Tuning a helical minibinder for an HxlR-type protein

The target is an HTH hxlR-type domain-containing protein from the Terrabacteria group: MVTIANPPPELRATPRAEECAVEKALAVVGAKWTLIVLHHLMDGPRRFGDLQRLVPAASPKMLTVRLRELEQLGLLTRTVHAEIPPRVDYQLTAQGRSLRPIIDSIEKWGRSLRPARRSG

The starting design is a 70-residue minibinder with two helices: MSFTEEQKRELAEVLERALEAIMARVARQYREALARYGGEGRERARREYAQMYDILGFLRSAFYLWLNDQ

Folding the sequences together gives this model.
């Protein structure tokens, strides 16, 4: 007899990633680039080169690693178009798009800190 | 980037509200899937729930580590 008594982990009081210094460092890097990459993909698919220009602080290797991690987490898909030269597009999944409230809330808060200045 | 302690508190509240809303929706979807499906459908729903739970936990932990360094 299978019972619901063994469901997937529920919301926990203490996230596991906080327990290891190495995991903490990776989490900091991962969260920053994760949110930035997700932000730029909310408006549609992007090529790797476009993401590089949008996130210039991330090295190409760093960006590649982040994109693969996001793909493995199911937040985006990577499509290789068999063209000459080949074209690679990255696009959010439904799960990735479901994170938009986090992005929008952080953006709204950021705008409240420094209102846009009008020149002229 | 330099934030005041009040600004850090505000940003943390913004994040927590968004995480709670998403997690509540995901948990509700999971419970509904358990009621609707069996076998493979139930296993798929369990995996999706666990995946989102881990993703949101990861983002929360990474966010606070980043915030504490600001």
């Amino acid at each position: 007899m299978v019972t619901i008594a063994n469901p997937p982990p529920e919301l926990r009081a203490t996230p596991r990633a906080e327990e290891c210094a190495v995991e903490k460092a990776l989490a900091v890097v991962g969260a920053k680039w994760t949110l930035i990459v997700l932000h730029h993909l909310m408006d549609g698919p992007r090529r790797f080169g476009d993401l590089q220009r949008l996130v210039p602080a991330a090295s190409p290797k760093m960006l590649t690693v982040r994109l693969r991690e996001l793909e493995q987490l199911g937040l985006l898909t990577r499509t290789v178009h068999a063209e000459i030269p080949p074209r690679v597009d990255y696009q959010l999944t439904a799960q990735g798009r479901s994170l938009r409230p986090i992005i929008d809330s952080i953006e709204k808060w950021g705008r409240s800190l420094r209102p846009a200045r009008r020149s002229g | 980037m330099s934030f005041t302690e009040e600004q850090k508190r505000e940003l943390a509240e913004v994040l927590e509200r968004a995480l709670e809303a998403i997690m509540a929706r995901v948990a509700r979807q999971y419970r509904e899937a358990l009621a609707r499906y069996g076998g493979e459908g139930r296993e798929r729903a369990r995996r999706e729930y666990a995946q989102m739970y881990d993703i949101l936990g990861f983002l929360r932990s990474a966010f606070y580590l980043w915030l504490n360094d600001q």

The target's site is mostly helical and largely hydrophobic. It includes Val28, Ala31, Thr34 and Leu35, a leucine cluster at Leu70, Leu73 and Leu75, and a helical stretch bearing Leu99, Ile102, Ile106 and Trp109. All structures and outcomes here are computed predictions, untested by experiment. Each trial alters the best design so far, called the parent.

Q: Trial 1 puts Leu19→Phe in the binder's first helix and Ile55→Val in its second. The start has no reliable placement on the target, so neither old residue has assignable contacts. What happens?

A: Computed binding stays about the same, and the start remains the parent. The variant's placement is also uncertain, leaving no contacts to interpret.

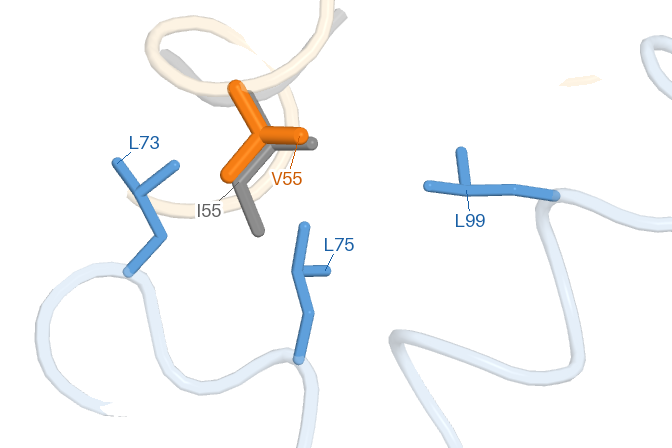
Ile55→Val near target Leu73, Leu75 and Leu99, with the old side chain gray, the new one orange and target residues blue. Here and below, any dashes link polar atoms that lie close in one sampled model; the text counts only contacts that most of the models share.

Q: Trial 2 makes Phe58→Trp in the second helix, where the phenylalanine's contacts are likewise unknown. What does a larger ring do?

A: The variant is predicted to bind more tightly and becomes the parent. It now has a credible pose, with Trp58 against target Thr34, Glu69 and Leu73. The broad indole probably spans these residues better than a phenyl ring can, anchoring the helix.

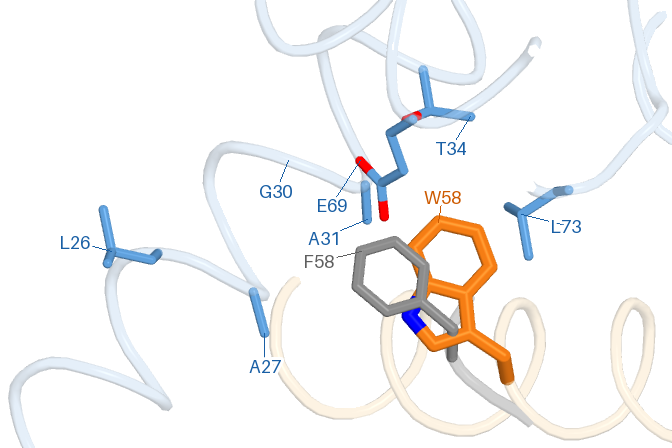
Phe58→Trp with target Thr34, Glu69 and Leu73.

Q: Trial 3 combines Glu10→Val and Leu65→Thr. In the first helix, binder Glu10 lies against target Trp109 and hydrogen-bonds to it; in the second, Leu65 touches target Val28. How does the pair fare?

A: Computed binding goes down sharply, and the pose becomes unreliable. Valine cannot make that hydrogen bond, and threonine offers less hydrophobic surface than leucine. Either loss could be responsible.

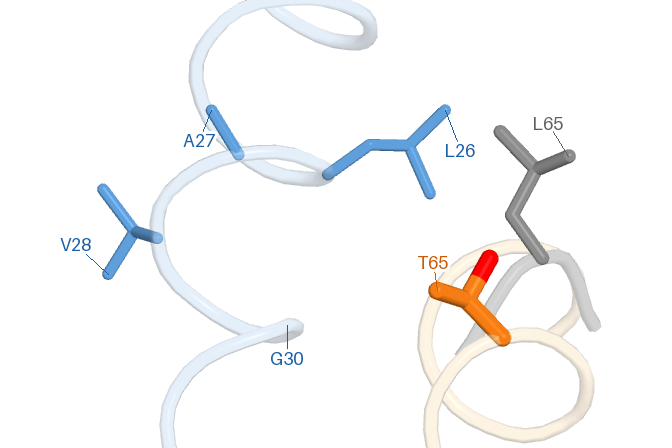
Leu65→Thr beside target Ala27 and Val28.

Q: Trial 4 makes Arg46→Met and Phe63→Tyr in the second helix. Arg46 forms a salt bridge with target Glu10 and touches target Leu11, while Phe63 meets target Leu35 and Ile106. What follows?

A: The pair is predicted to be very harmful, leaving no dependable pose. Methionine gives up the charge and tyrosine brings a hydroxyl to a nonpolar patch, so both are plausible causes.

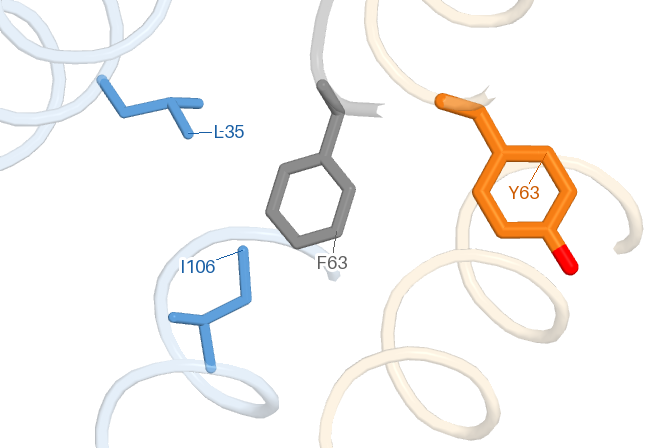
Phe63→Tyr, overlaid on the parent's pose, with target Leu35 and Ile106.

Q: Trial 5 pairs Val14→Asn with Arg46→Met, again replacing the salt-bridging arginine. Val14, in the first helix, rests on target Ser105 and Trp109. What is the result?

A: This variant is predicted to bind far more weakly and cannot be placed reliably. A polar amide may suit the tryptophan's surface poorly, though Arg46→Met could account for both this result and the previous one.

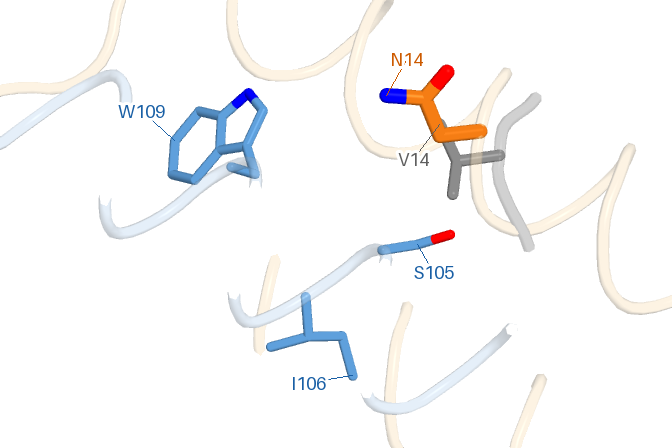
Val14→Asn near target Ser105, Ile106 and Trp109.

Q: Trial 6 makes Tyr30→Trp in the first helix, where the tyrosine only grazes target Pro8. How does binding respond?

A: Computed binding drops steeply, and the pose is no longer clear. So faint a contact does not explain the size of the drop.

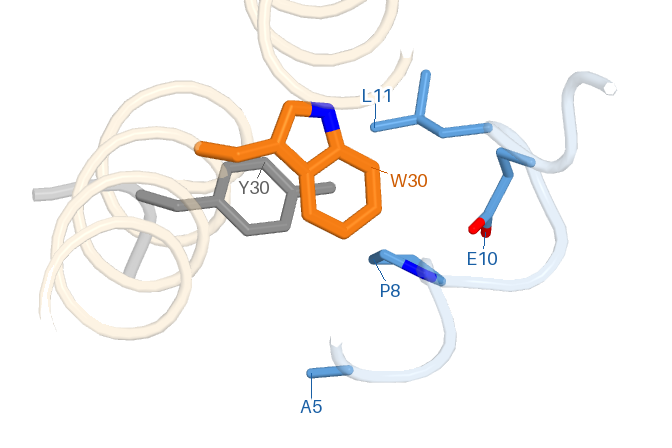
Tyr30→Trp near target Ala5 and Pro8.

Q: Trial 7 tries Leu11→Ile. This leucine in the binder's first helix sits against target Ile106 and Trp109. What does its isomer do?

A: It is predicted to diminish binding greatly, with no trustworthy pose remaining. Size is unchanged, so shape is the likely issue: isoleucine branches nearer the backbone, which may spoil the fit and is less favorable in a helix.

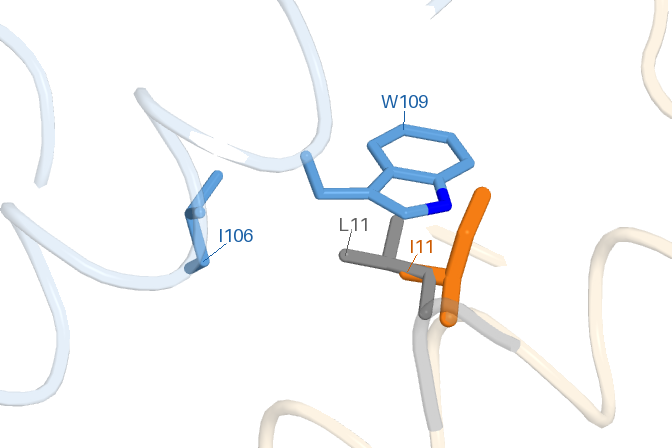
Leu11→Ile, overlaid on the parent's pose, with target Ile106 and Trp109.

Q: Trial 8 combines Met1→Val and Leu56→Met. Met1, at the binder's tip, has no lasting target contact, and Leu56 in the second helix brushes target Leu99 and Ile102. What changes?

A: Computed binding goes down a long way, and the placement becomes uncertain. The sparse contacts offer no clear explanation, and neither replacement is tested alone.

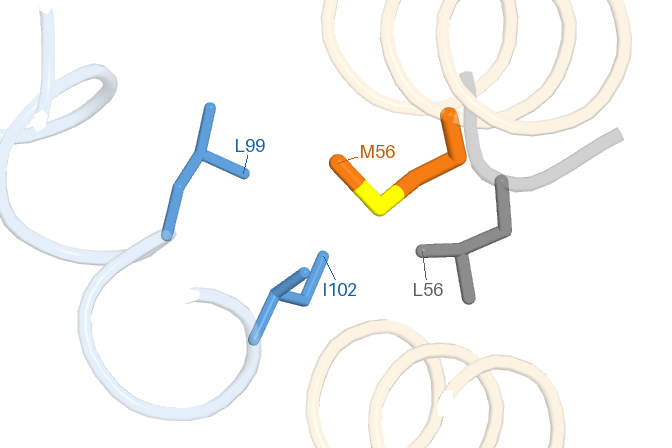
Leu56→Met beside target Leu99 and Ile102.

Q: Trial 9 makes Val14→Leu and Met52→Asn. Val14 touches target Ser105 and Trp109, while Met52 in the second helix leans on target Gln95. How do they do?

A: Much weaker binding is predicted, without a settled pose. Leucine may crowd the valine's spot, or the shorter asparagine may lose methionine's packing. Both replacements of Val14 have come with a second change, so its own tolerance is unclear.

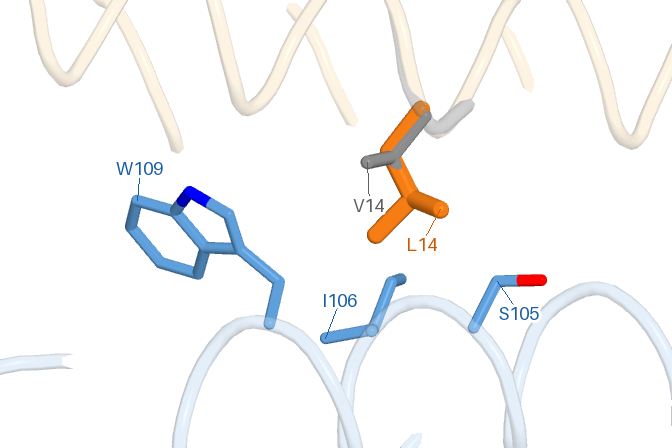
Val14→Leu, overlaid on the parent's pose, with target Ser105, Ile106 and Trp109.

Q: Trial 10 puts Asp54→Leu and Leu59→Tyr in the second helix. Asp54 hydrogen-bonds to target Thr14, and Leu59 contacts target Leu35. What is the effect?

A: Together they are predicted to diminish binding severely, and no reliable pose emerges. Leucine's side chain cannot keep the hydrogen bond, and tyrosine may be too bulky or polar beside target Leu35. Their effects cannot be separated.

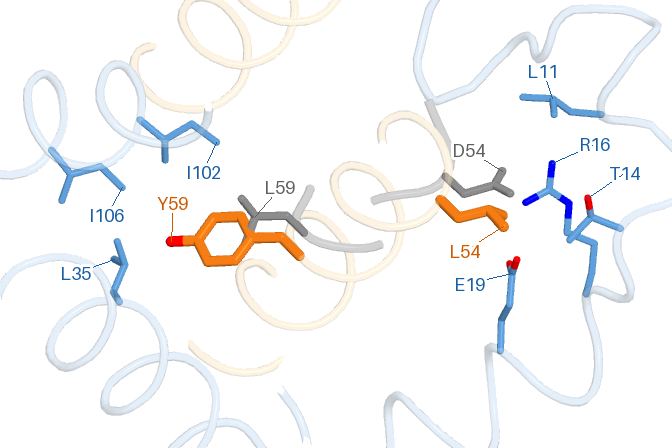
Leu59→Tyr and Asp54→Leu with target residues including Thr14 and Leu35.

Q: Trial 11 makes Arg31→Pro in the first helix. The arginine has no consistent contact with the target. Does the replacement matter?

A: It is predicted to be very harmful, and the pose becomes undefined. Proline lacks the backbone NH needed for helical hydrogen bonding, so it probably disrupts the binder's own fold.

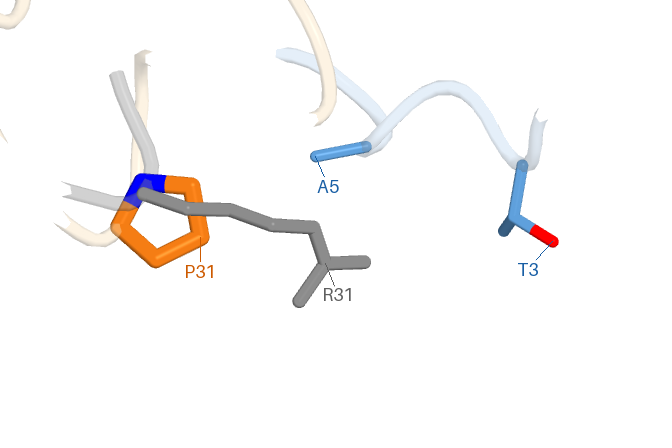
Arg31→Pro, overlaid on the parent's pose, near target Thr3 and Ala5.

Q: Trial 12 adds Ile22→Thr to the parent, which still carries only Phe58→Trp. Ile22, in the first helix, lies against target Leu99, Pro101 and Ile102. What does a smaller, more polar residue do?

A: Computed binding goes up, making this the new parent. The pose shifts, and Thr22 touches just target Ile102. The smaller side chain may let the binder settle more comfortably, even with less local contact.

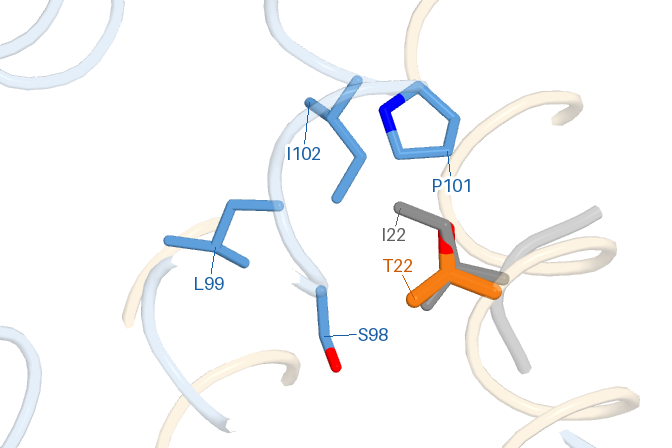
Ile22→Thr with target Leu99, Pro101 and Ile102.

Q: Trial 13 makes Thr22→Arg, replacing the threonine that touches target Ile102. How does a long, charged side chain fare?

A: The variant is predicted to bind much more weakly, so threonine stays. The pose moves, and Arg22 keeps target Ile102 while hydrogen-bonding to target Ser98. Binder Trp58 gains packing and a hydrogen bond with target Glu69, and binder Trp66 meets target Lys32. These gains do not explain the decline, but threonine outranking both isoleucine and arginine suggests that this position prefers something small.

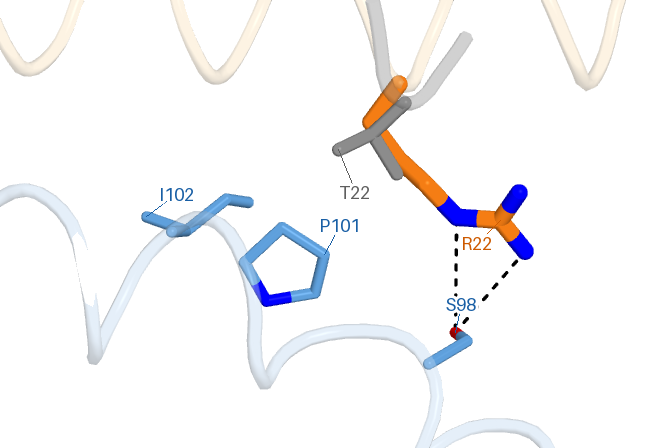
Thr22→Arg with target Ser98, Pro101 and Ile102.

Q: Trial 14 combines Tyr53→Val and Ala62→Val in the second helix. Tyr53 rests on target Pro7 and Pro8, and Ala62 just reaches target Val29. What comes of this?

A: The pair is predicted to boost binding greatly, and both carry forward. In a shifted pose, Val53 has no steady partner, while Val62 sits against target Ala31 and Leu35. Binder Trp58, Leu59 and Leu65 gain contact with target Leu75, Leu99 and Val28, respectively, though binder Glu10 loses its hydrogen bond to target Trp109. The helix seems to seat better on the hydrophobic surface, whether through release from the prolines, added bulk at position 62, or both.

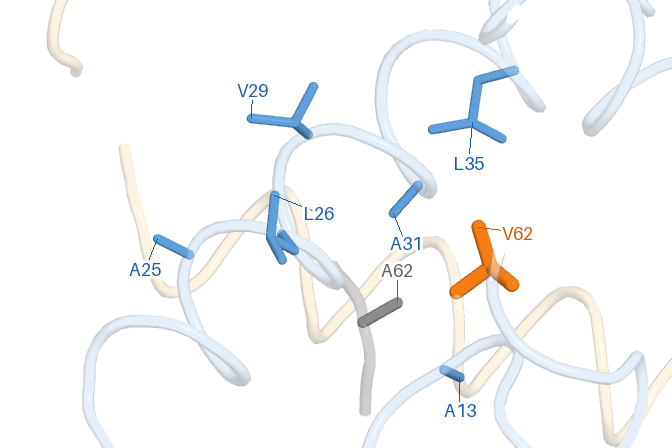
Ala62→Val near target Val29, Ala31 and Leu35.

Q: Trial 15 makes Leu15→Phe and Val62→Ile. Leu15, in the first helix, skims target Ile102 and Ile106, while Val62 contacts target Ala31 and Leu35. What does enlarging both do?

A: Tighter binding is predicted, and the variant becomes the parent. Phe15 packs more fully against both target isoleucines, and Ile62 meets target Thr34 and Leu35. Binder Val14 loses touch with target Trp109. Better filling of hydrophobic space is a likely reason, though neither replacement can be credited alone.

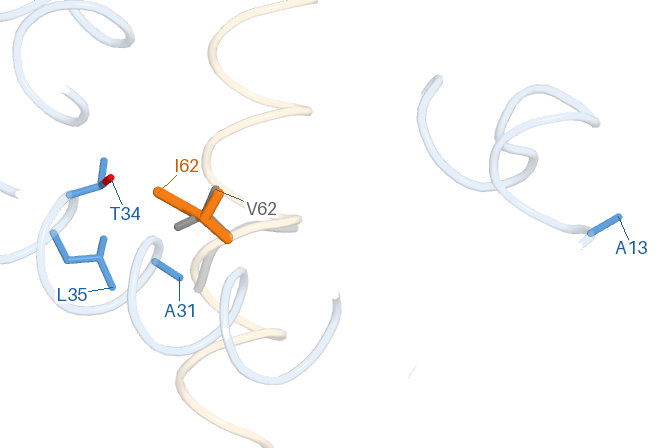
Val62→Ile with target Ala31, Thr34 and Leu35.

Q: Trial 16 makes Ala18→Leu in the first helix, where the alanine sits against target Ile102. What does added bulk do here?

A: Computed binding falls sharply, so alanine stays. Leu18 reaches target Pro101 as well as Ile102, but the pose shifts. Binder Trp66 gains target Ile106, while binder Leu11, Val14 and Thr22 lose target Ile106, Ser105 and Ile102, respectively. Leucine probably acts as a wedge, lifting the first helix away.

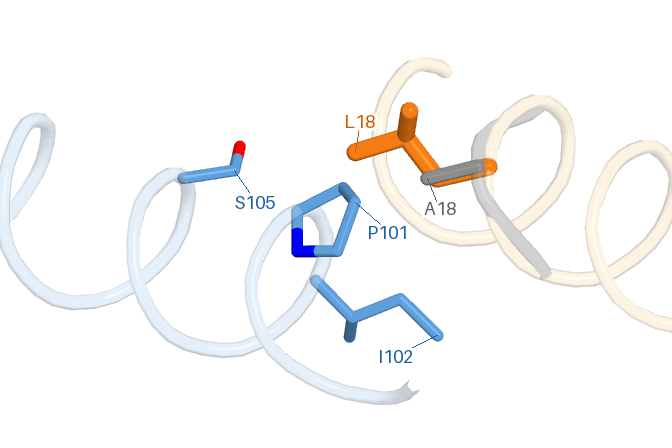
Ala18→Leu, with the parent overlaid on the new pose, near target Pro101, Ile102 and Ser105.

The best design comes from trial 15 and carries Leu15→Phe, Ile22→Thr, Tyr53→Val, Phe58→Trp and Ala62→Ile. It has a confidently modelled interface and is predicted to bind far more tightly than the start.

Its sequence is: MSFTEEQKRELAEVFERALEATMARVARQYREALARYGGEGRERARREYAQMVDILGWLRSIFYLWLNDQ

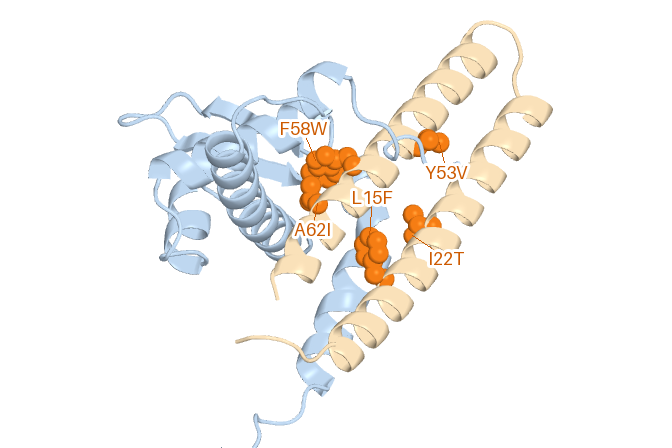
The final complex, with the target pale blue, the binder pale orange and side chains that differ from the start as orange spheres.

The predictions favor a binder that lays two closely fitted, mostly hydrophobic helical faces on this target. On the second helix, they favor a broad aromatic, Trp58, against target Thr34 and the leucine cluster. Aliphatic Ile55, Leu59, Ile62 and Leu65 and aromatic Phe63 and Trp66 extend that face of the binder. On the first helix, they favor Leu11 against target Ile106 and Trp109, and small residues at positions 18 and 22 facing target Ile102. A larger hydrophobe, Phe15, also fits, at least alongside Ile62.

The predictions disfavor bulk at binder positions 18 and 22, isoleucine at 11, tryptophan at 30 and proline at 31. More tentatively, since the evidence comes from paired replacements, they also argue against adding polar groups at positions 14, 52, 59, 63 and 65.